Redesigning a minibinder for a DMP19 domain protein

The starting design is an 82-residue helical minibinder that lays its fourth helix against helices from both ends of the target sequence. That target is a DNA mimic protein DMP19 C-terminal domain-containing protein from Verrucomicrobiaceae. Every structure and binding outcome here is a prediction from a modeled interface, not a measurement.

Target sequence: MAVRFYWFKAELNNGGLPQYFWNSSGAFTADQIADLAKIGCQTESEILCSAARKLFGSVTPPTDTTERRTQIQAFYGTHPFNDDDDQERLLQLDGKDDLRSETSHLQDNQKAIAEALCAWFRSNSLFFTRLKDKP

Starting design: SILELLRGQQSEEEIERQISLMVEAGYSEEEVRAVLEGDDDNYENMFSMIEMLLNAKNTAVERGDYESASEIRDLIERVFGP

A model of the two together, with the target as the first chain:
């Protein structure tokens, strides 16, 4: 779903995967993994899957926000992820499995992901039929 | 254009209603129509329309207009997937 990709892009740009999982977008991680594969972003789907398994032991993070945030805090051993300064501190867990590699790959490829989404909608939806190409 | 794609999914009256709801959320009519007339293979226009619709839905909820919020939700699901 394109709304999930909208929030995925927004959260990654602002605070990386830790912010993505911390905010309400994190409840839809399994759907996002499936949608990335659906649009042909298989590598990015596997990266998000790997990050979720590292952090939560599952590709299905808790849908309960309190439980999900508790698990994130237990994993990083740092402050709750609630503003830009805390996001930066959370991302500074150098030498730990801080998801920096996963975040960087996804951030570096956000334009390619967004273009693949648009291409998928063109190929799989009558909604994107061009007027000049259709009777 | 995004506008032409929306015409395949709903009536002109429904489109004008959605524009009005986005204007009530604080966008200018010129802004909304510029995104609608934008290139439909440009992901920035797609994401701008999503953002405008999400803000219109939130505004409708804040006002207690749950019928309009439900209509916007259903449009988003129809156009941009469940």
């Amino acid at each position: 779903m394109a709304v999930r990709f909208y929030w995925f892009k927004a959260e990654l740009n602002n605070g990386g995967l830790p912010q993505y999982f911390w905010n309400s977008s994190g409840a839809f991680t399994a759907d996002q993994i499936a949608d990335l594969a659906k649009i042909g972003c298989q590598t990015e789907s596997e990266i998000l899957c790997s990050a979720a398994r590292k952090l939560f032991g599952s590709v299905t993070p808790p849908t309960d926000t309190t439980e999900r945030r508790t698990q994130i805090q237990a994993f990083y051993g740092t402050h709750p992820f609630n503003d830009d300064d805390d996001q930066e501190r959370l991302l500074q867990l150098d030498g730990k499995d801080d998801l920096r590699s996963e975040t960087s790959h996804l951030q570096d490829n956000q334009k390619a992901i967004a273009e693949a989404l648009c291409a998928w909608f063109r190929s799989n939806s009558l909604f994107f039929t061009r007027l000049k190409d259709k009777p | 254009s995004i506008l032409e794609l929306l015409r395949g999914q709903q009536s002109e009256e429904e489109i004008e209603r959605q524009i009005s709801l986005m204007v009530e959320a604080g966008y200018s009519e010129e802004e909304v129509r510029a995104v609608l007339e934008g290139d439909d293979d440009n992901y920035e226009n797609m994401f701008s329309m999503i953002e405008m619709l999400l803000n219109a839905k939130n505004t409708a909820v804040e006002r207690g207009d749950y019928e309009s919020a439900s209509e916007i939700r259903d449009l988003i699901e129809r156009v941009f997937g469940p």

On binder helix 4, Phe47 nestles among target Phe5, Tyr6, Lys9, Ala114 and Leu117, while Ile50, Glu51 and Leu54 gather around target Tyr6. Binder Tyr43 and Met46 lie along the target helix bearing Ala114 and Cys118, and binder Asp40 and Asp41 form salt bridges with target Arg122. At the edges, binder Leu5 and Gln9 meet target Phe127, and the binder's tail hydrogen-bonds to the start of the target chain.

Each step is compared with the parent sequence, the best design so far.

Step 1. Problem: What does E4V+I50Q do? Solution: It underperforms badly in silico, with no reliable binding pose. Binder Glu4 has no steady contact in the parent, whereas Ile50 rests on target Ala2 and Tyr6. A polar amide may suit that nonpolar patch poorly, though the two substitutions are not separated.

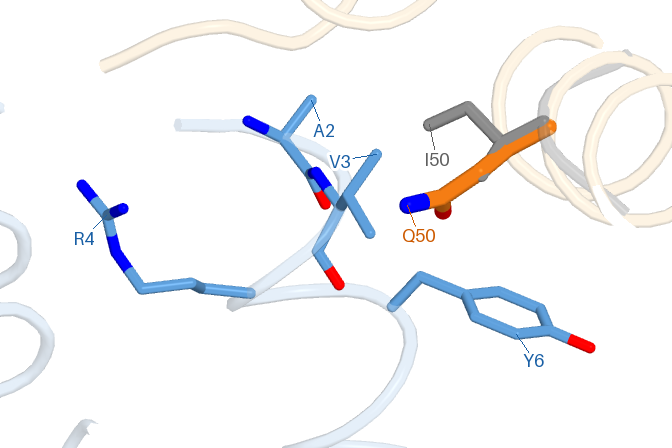
I50Q overlaid on the parent's pose near target Ala2, Val3 and Tyr6, with the old side chain gray, the new one orange and target residues blue. Here and below, any dashes link polar atoms that lie close in one sampled model; the text follows the consensus of the predictions, so the two can differ.

Step 2. Problem: How does L6Y+L54Y fare? Solution: The pair is expected to hurt greatly, and no convincing complex emerges. Binder Leu54 normally fits against target Tyr6 and Trp7, where a larger ring may lack room. Binder Leu6 makes no lasting target contact, but replacing it could disturb the fold.

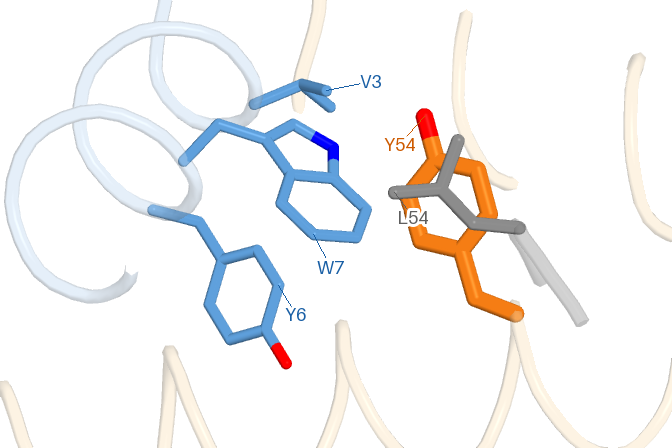
L54Y beside target Val3, Tyr6 and Trp7.

Step 3. Problem: What about Y43L alone? Solution: It underperforms the parent sequence by a wide margin in silico. Binder Tyr43 lies across target Lys111, Ala114 and Glu115, and with leucine there the binder has no dependable placement. Leucine's branched shape may fit this surface poorly, despite being hydrophobic.

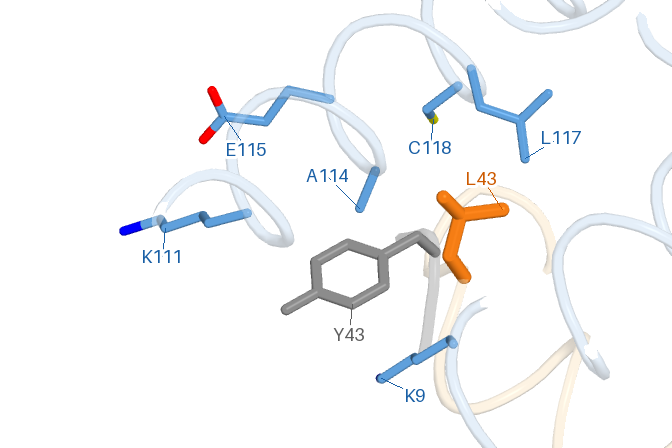
Y43L near target Lys111, Ala114 and Glu115.

Step 4. Problem: What follows from F47E+V79I? Solution: This is expected to hurt severely, leaving the pose uncertain. Glutamate puts a charge where binder Phe47 fills the largely nonpolar pocket around target Phe5, Tyr6 and Leu117, and stripping water from a charge is costly. That seems a likelier cause than the change at binder Val79, which only grazes target Phe121.

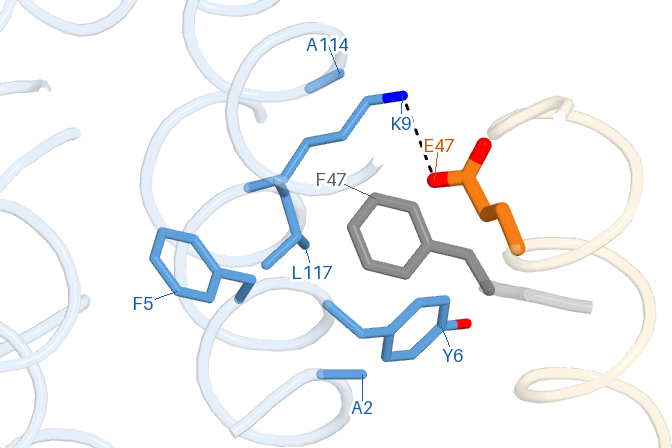
F47E among target Phe5, Tyr6, Lys9, Ala114 and Leu117.

Step 5. Problem: How does I50M+L54I compare? Solution: In silico it underperforms heavily, without a trustworthy pose. In the parent, binder Ile50 touches target Ala2 and Tyr6, and binder Leu54 touches target Tyr6 and Trp7. Both replacements remain hydrophobic, which suggests that shape matters at one or both positions.

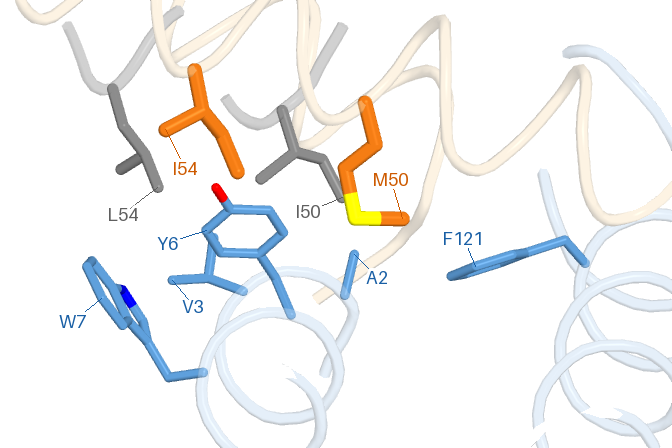
I50M+L54I near target Ala2, Tyr6 and Trp7.

Step 6. Problem: What is the effect of D41L+I50K? Solution: It is expected to hurt a great deal, and the binder cannot be placed reliably. Leucine cannot keep binder Asp41's salt bridge to target Arg122, while lysine brings a charge to the patch at target Ala2 and Tyr6. Either could be responsible.

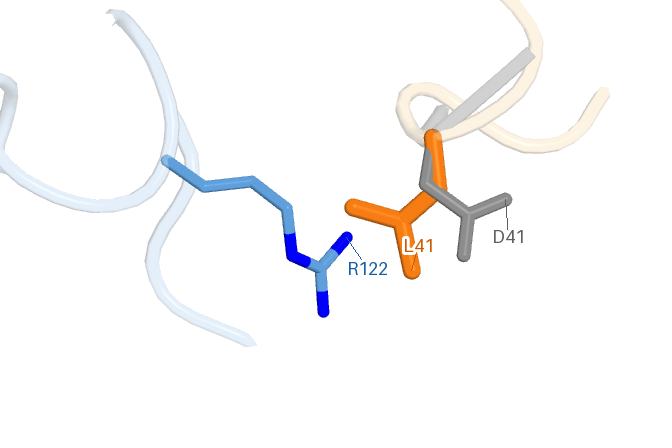
D41L overlaid on the parent's pose beside target Arg122.

Step 7. Problem: What happens with Q9P? Solution: It outperforms the starting design in silico and becomes the parent sequence. Binder Gln9, in a loop, leans on target Phe127, while proline has no steady contact at this stage. The contacts do not explain the gain, although proline may usefully stiffen the loop.

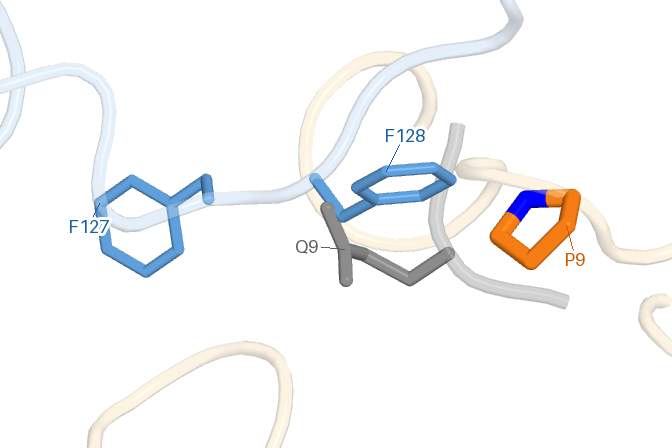
Q9P near target Phe127 and Phe128.

Step 8. Problem: Where does D41E+Y43L land? Solution: It strongly underperforms the new parent in silico, with no settled pose. Glutamate keeps binder Asp41's charge but lengthens the side chain that pairs with target Arg122. Y43L is damaging alone in step 3, so this says little about the glutamate.

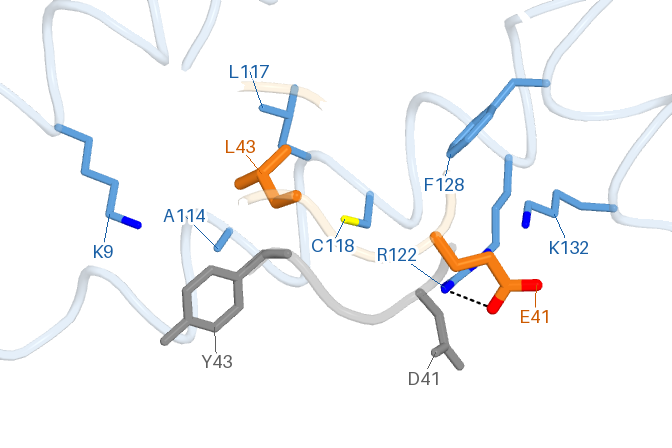
D41E+Y43L near target Ala114, Cys118 and Arg122.

Step 9. Problem: What does S11F+D41A bring? Solution: These substitutions are expected to hurt substantially, and the pose is unresolved. Alanine removes binder Asp41's salt bridge and packing with target Arg122, a plausible cost. Binder Ser11 has no regular target partner, but a bulky ring in its loop could also contribute.

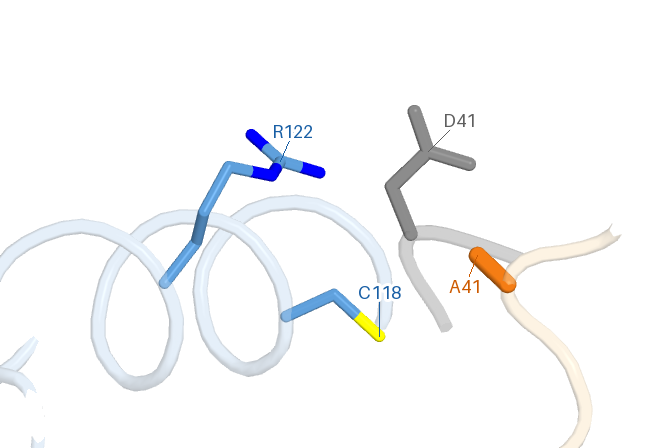
D41A overlaid on the parent's pose near target Cys118 and Arg122.

Step 10. Problem: How does E4A+F47E do? Solution: It underperforms drastically in silico and yields no credible complex. Binder Glu4 has no stable contact to lose here, so suspicion again falls on removing the binder's Phe47 ring from between target Tyr6 and Leu117.

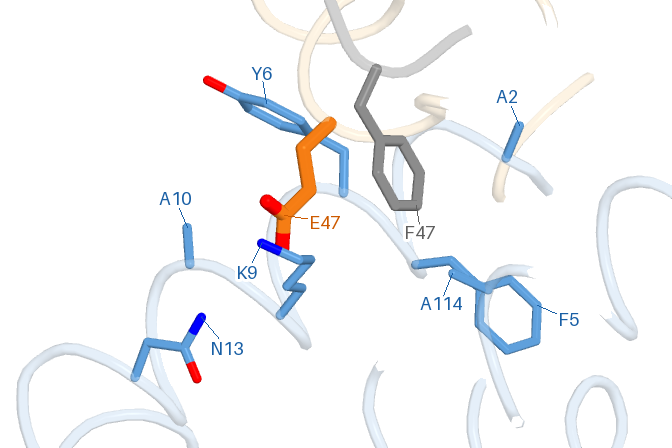
F47E overlaid on the parent's pose among target Phe5, Tyr6, Lys9 and Ala114.

Step 11. Problem: What comes of R7Q? Solution: It roughly ties the parent sequence in silico and is not kept. Neither arginine nor glutamine at this spot on binder helix 1 holds a target contact. Binder Met46 picks up target Leu117, without evident benefit.

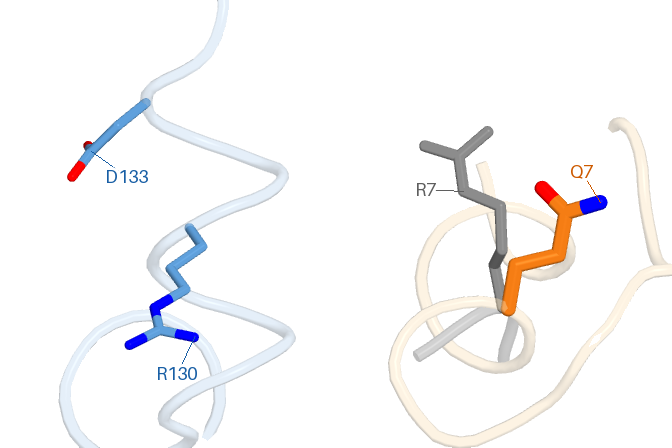
R7Q near target Arg130 and Asp133.

Step 12. Problem: What about G81I? Solution: This substitution is expected to hurt sharply. Binder Gly81 makes a backbone hydrogen bond with target Met1, and the isoleucine variant has no reliable pose. The tail may need glycine's small size, or backbone angles that a branched residue resists.

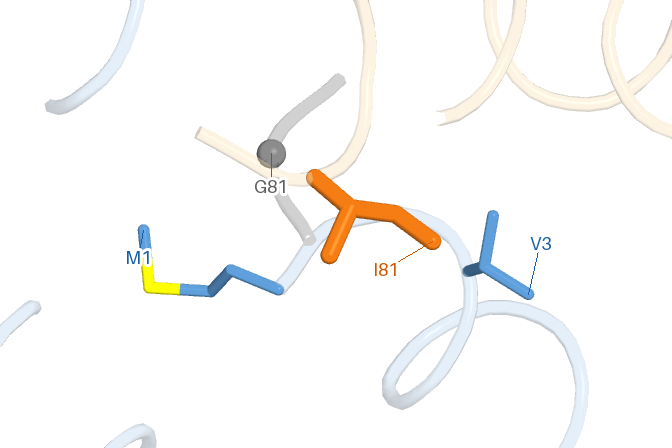
G81I beside target Met1 and Val3.

Step 13. Problem: How does E12Y compare? Solution: It is expected to make little difference, so the parent sequence stays. The position is on binder helix 2, where neither side chain engages the target, which probably explains the tolerance.

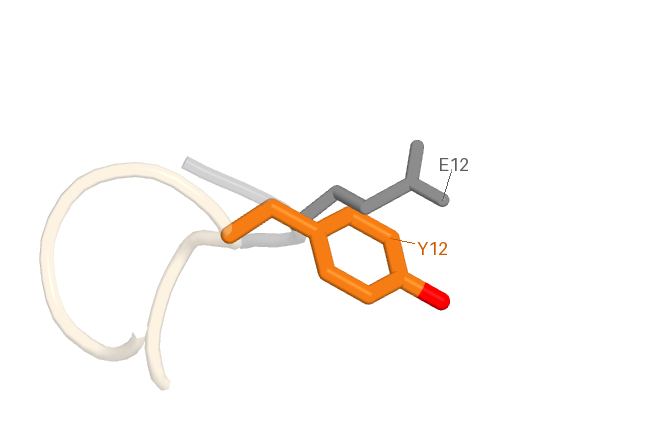
E12Y, with no target residue close enough to draw.

Step 14. Problem: What does V32I+Y43P do? Solution: The pair outperforms the parent in silico, and both are carried forward. Binder Pro43 sits on target Ala114 and Cys118, where tyrosine spanned Lys111, Ala114 and Glu115. Binder Met46 gains target Leu117, and binder Glu51 recovers a hydrogen bond to target Tyr6. Proline often suits a helix's first turn, so it may seat helix 4 in a way leucine cannot. Binder position 32 has no steady target contact either way, but could contribute through the fold.

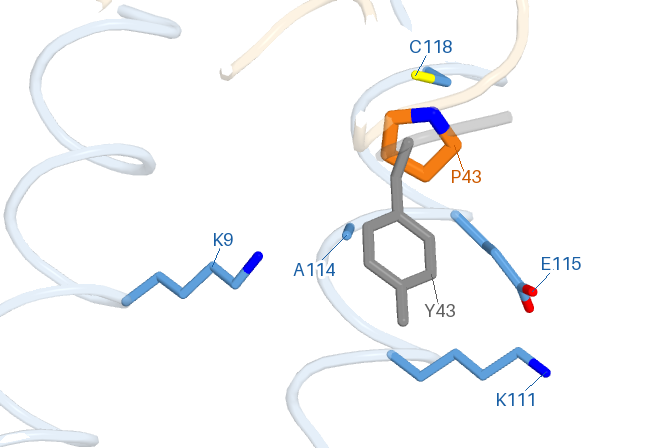
Y43P near target Lys111, Ala114, Glu115 and Cys118.

Step 15. Problem: How does L5V+I76M fare? Solution: It is expected to help, and both substitutions join the parent sequence. On binder helix 5, Met76 presses against target Val3, which isoleucine only brushed. Binder Val5 gives up target Phe127 but keeps Phe128 and Leu131. Elsewhere, binder Met46 trades target Leu117 for Phe121 and Phe128, binder Leu54 reaches target Val3, and binder Asp41 loses its packing against target Arg122. The smaller valine and longer methionine may let the surfaces settle together, though neither can be credited alone.

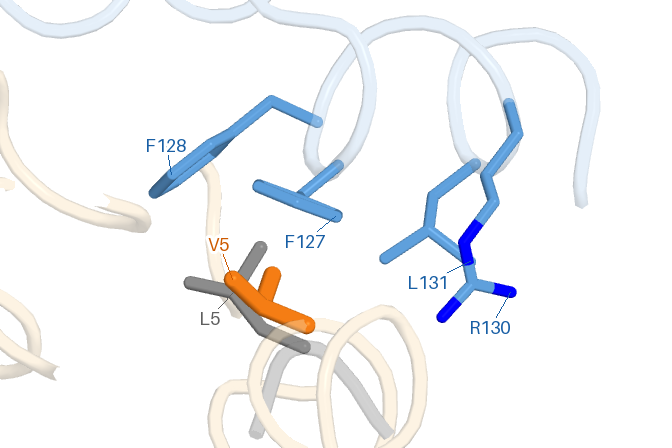
L5V beside target Phe127, Phe128 and Leu131.

Step 16. Problem: What happens with E4A+V5L? Solution: It underperforms the parent sequence in silico. By now binder Glu4 has a salt bridge to target Lys134, a backbone hydrogen bond with target Arg130 and packing against target Leu131; alanine merely skims that leucine. Restored binder Leu5 swaps target Phe128 for Phe127, and binder Met46 loses target Phe121, though binder Asp41 again touches target Arg122. Lost charge pairing and shifted packing may both matter.

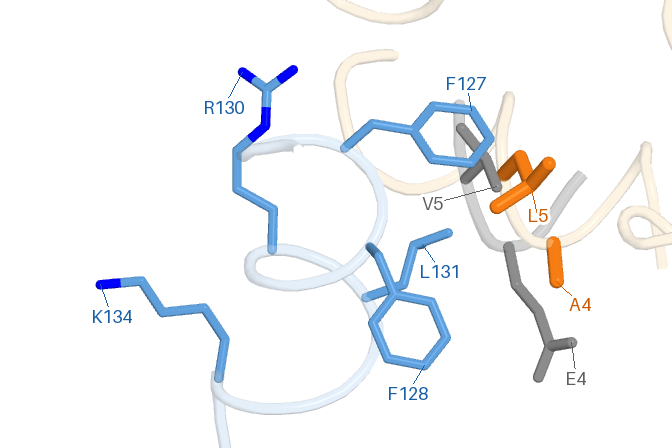
E4A+V5L near target Phe127, Phe128, Leu131 and Lys134.

Step 17. Problem: Where does P9F+F47E land? Solution: It is expected to hurt badly, with no clear pose. Binder Pro9, which now rests on target Phe127, is replaced along with the Phe47 ring that fills the pocket by target Tyr6. Every variant carrying F47E fares similarly, which implicates it without isolating it.

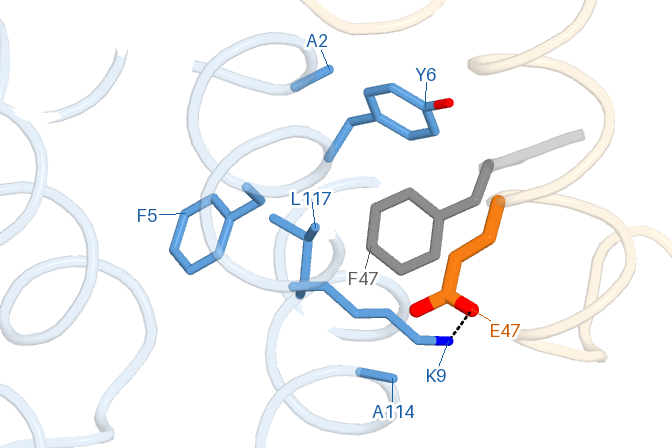
F47E surrounded by target Phe5, Tyr6, Lys9, Ala114 and Leu117.

Step 18. Problem: What is the effect of R7L+M46W? Solution: In silico it underperforms by a large margin. Binder Met46 fits against target Cys118, Phe121 and Phe128, whereas tryptophan hardly reaches Cys118. Binder Phe47 loses target Ala114, and the hydrogen bonds from binder Glu4 and Gly81 to target Arg130 and Met1 disappear. The rigid ring may wedge the surfaces apart, though R7L also removes a faint contact with target Arg130.

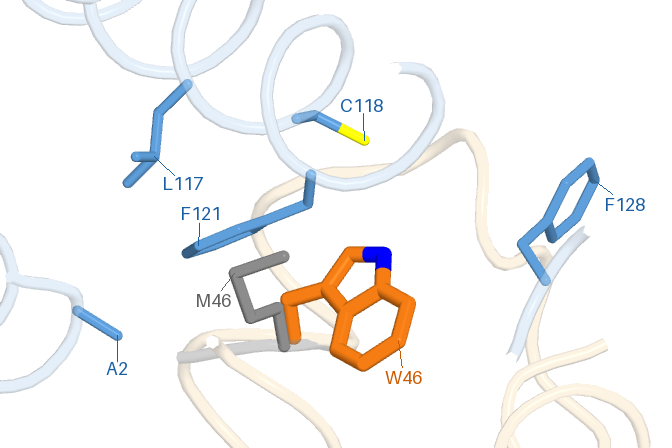
M46W near target Cys118, Phe121 and Phe128.

The best design comes from step 15. It carries L5V+Q9P+V32I+Y43P+I76M and far outperforms the start in silico, with a confidently predicted interface.

Final design: SILEVLRGPQSEEEIERQISLMVEAGYSEEEIRAVLEGDDDNPENMFSMIEMLLNAKNTAVERGDYESASEIRDLMERVFGP

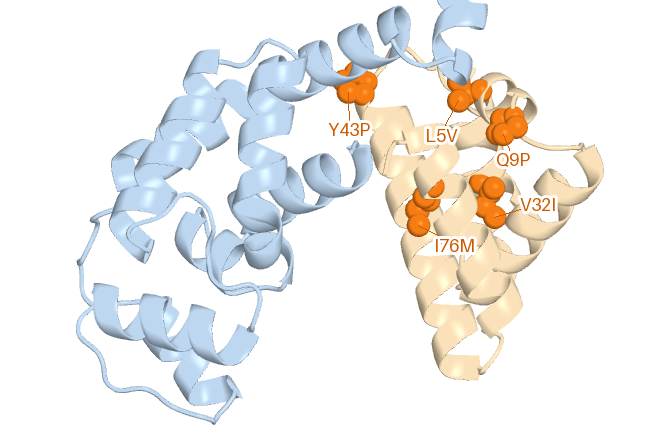
The final complex, with the target pale blue, the binder pale orange and side chains that differ from the start as orange spheres.

What does this target want? The predictions favor a closely fitted nonpolar face on binder helix 4: aromatic Phe47 in the central pocket, flexible Met46 against target Cys118, Phe121 and Phe128, and compact Pro43 over target Ala114. Aliphatic Ile50 and Leu54 on the binder cover target Val3 and Tyr6, with binder Met76 and Val5 extending the nonpolar contact. Around the rim, the favored binder has acidic Glu4, Asp40 and Glu51 facing target Lys134, Arg122 and Tyr6 respectively, plus proline at position 9 and glycine at 81.

The predictions disfavor leucine at binder position 43 and isoleucine at 81. Less directly, because the evidence comes from paired substitutions, they argue against charge at 47, polar side chains at 50, bulky rings at 46 or 54, and removing the acid at 41.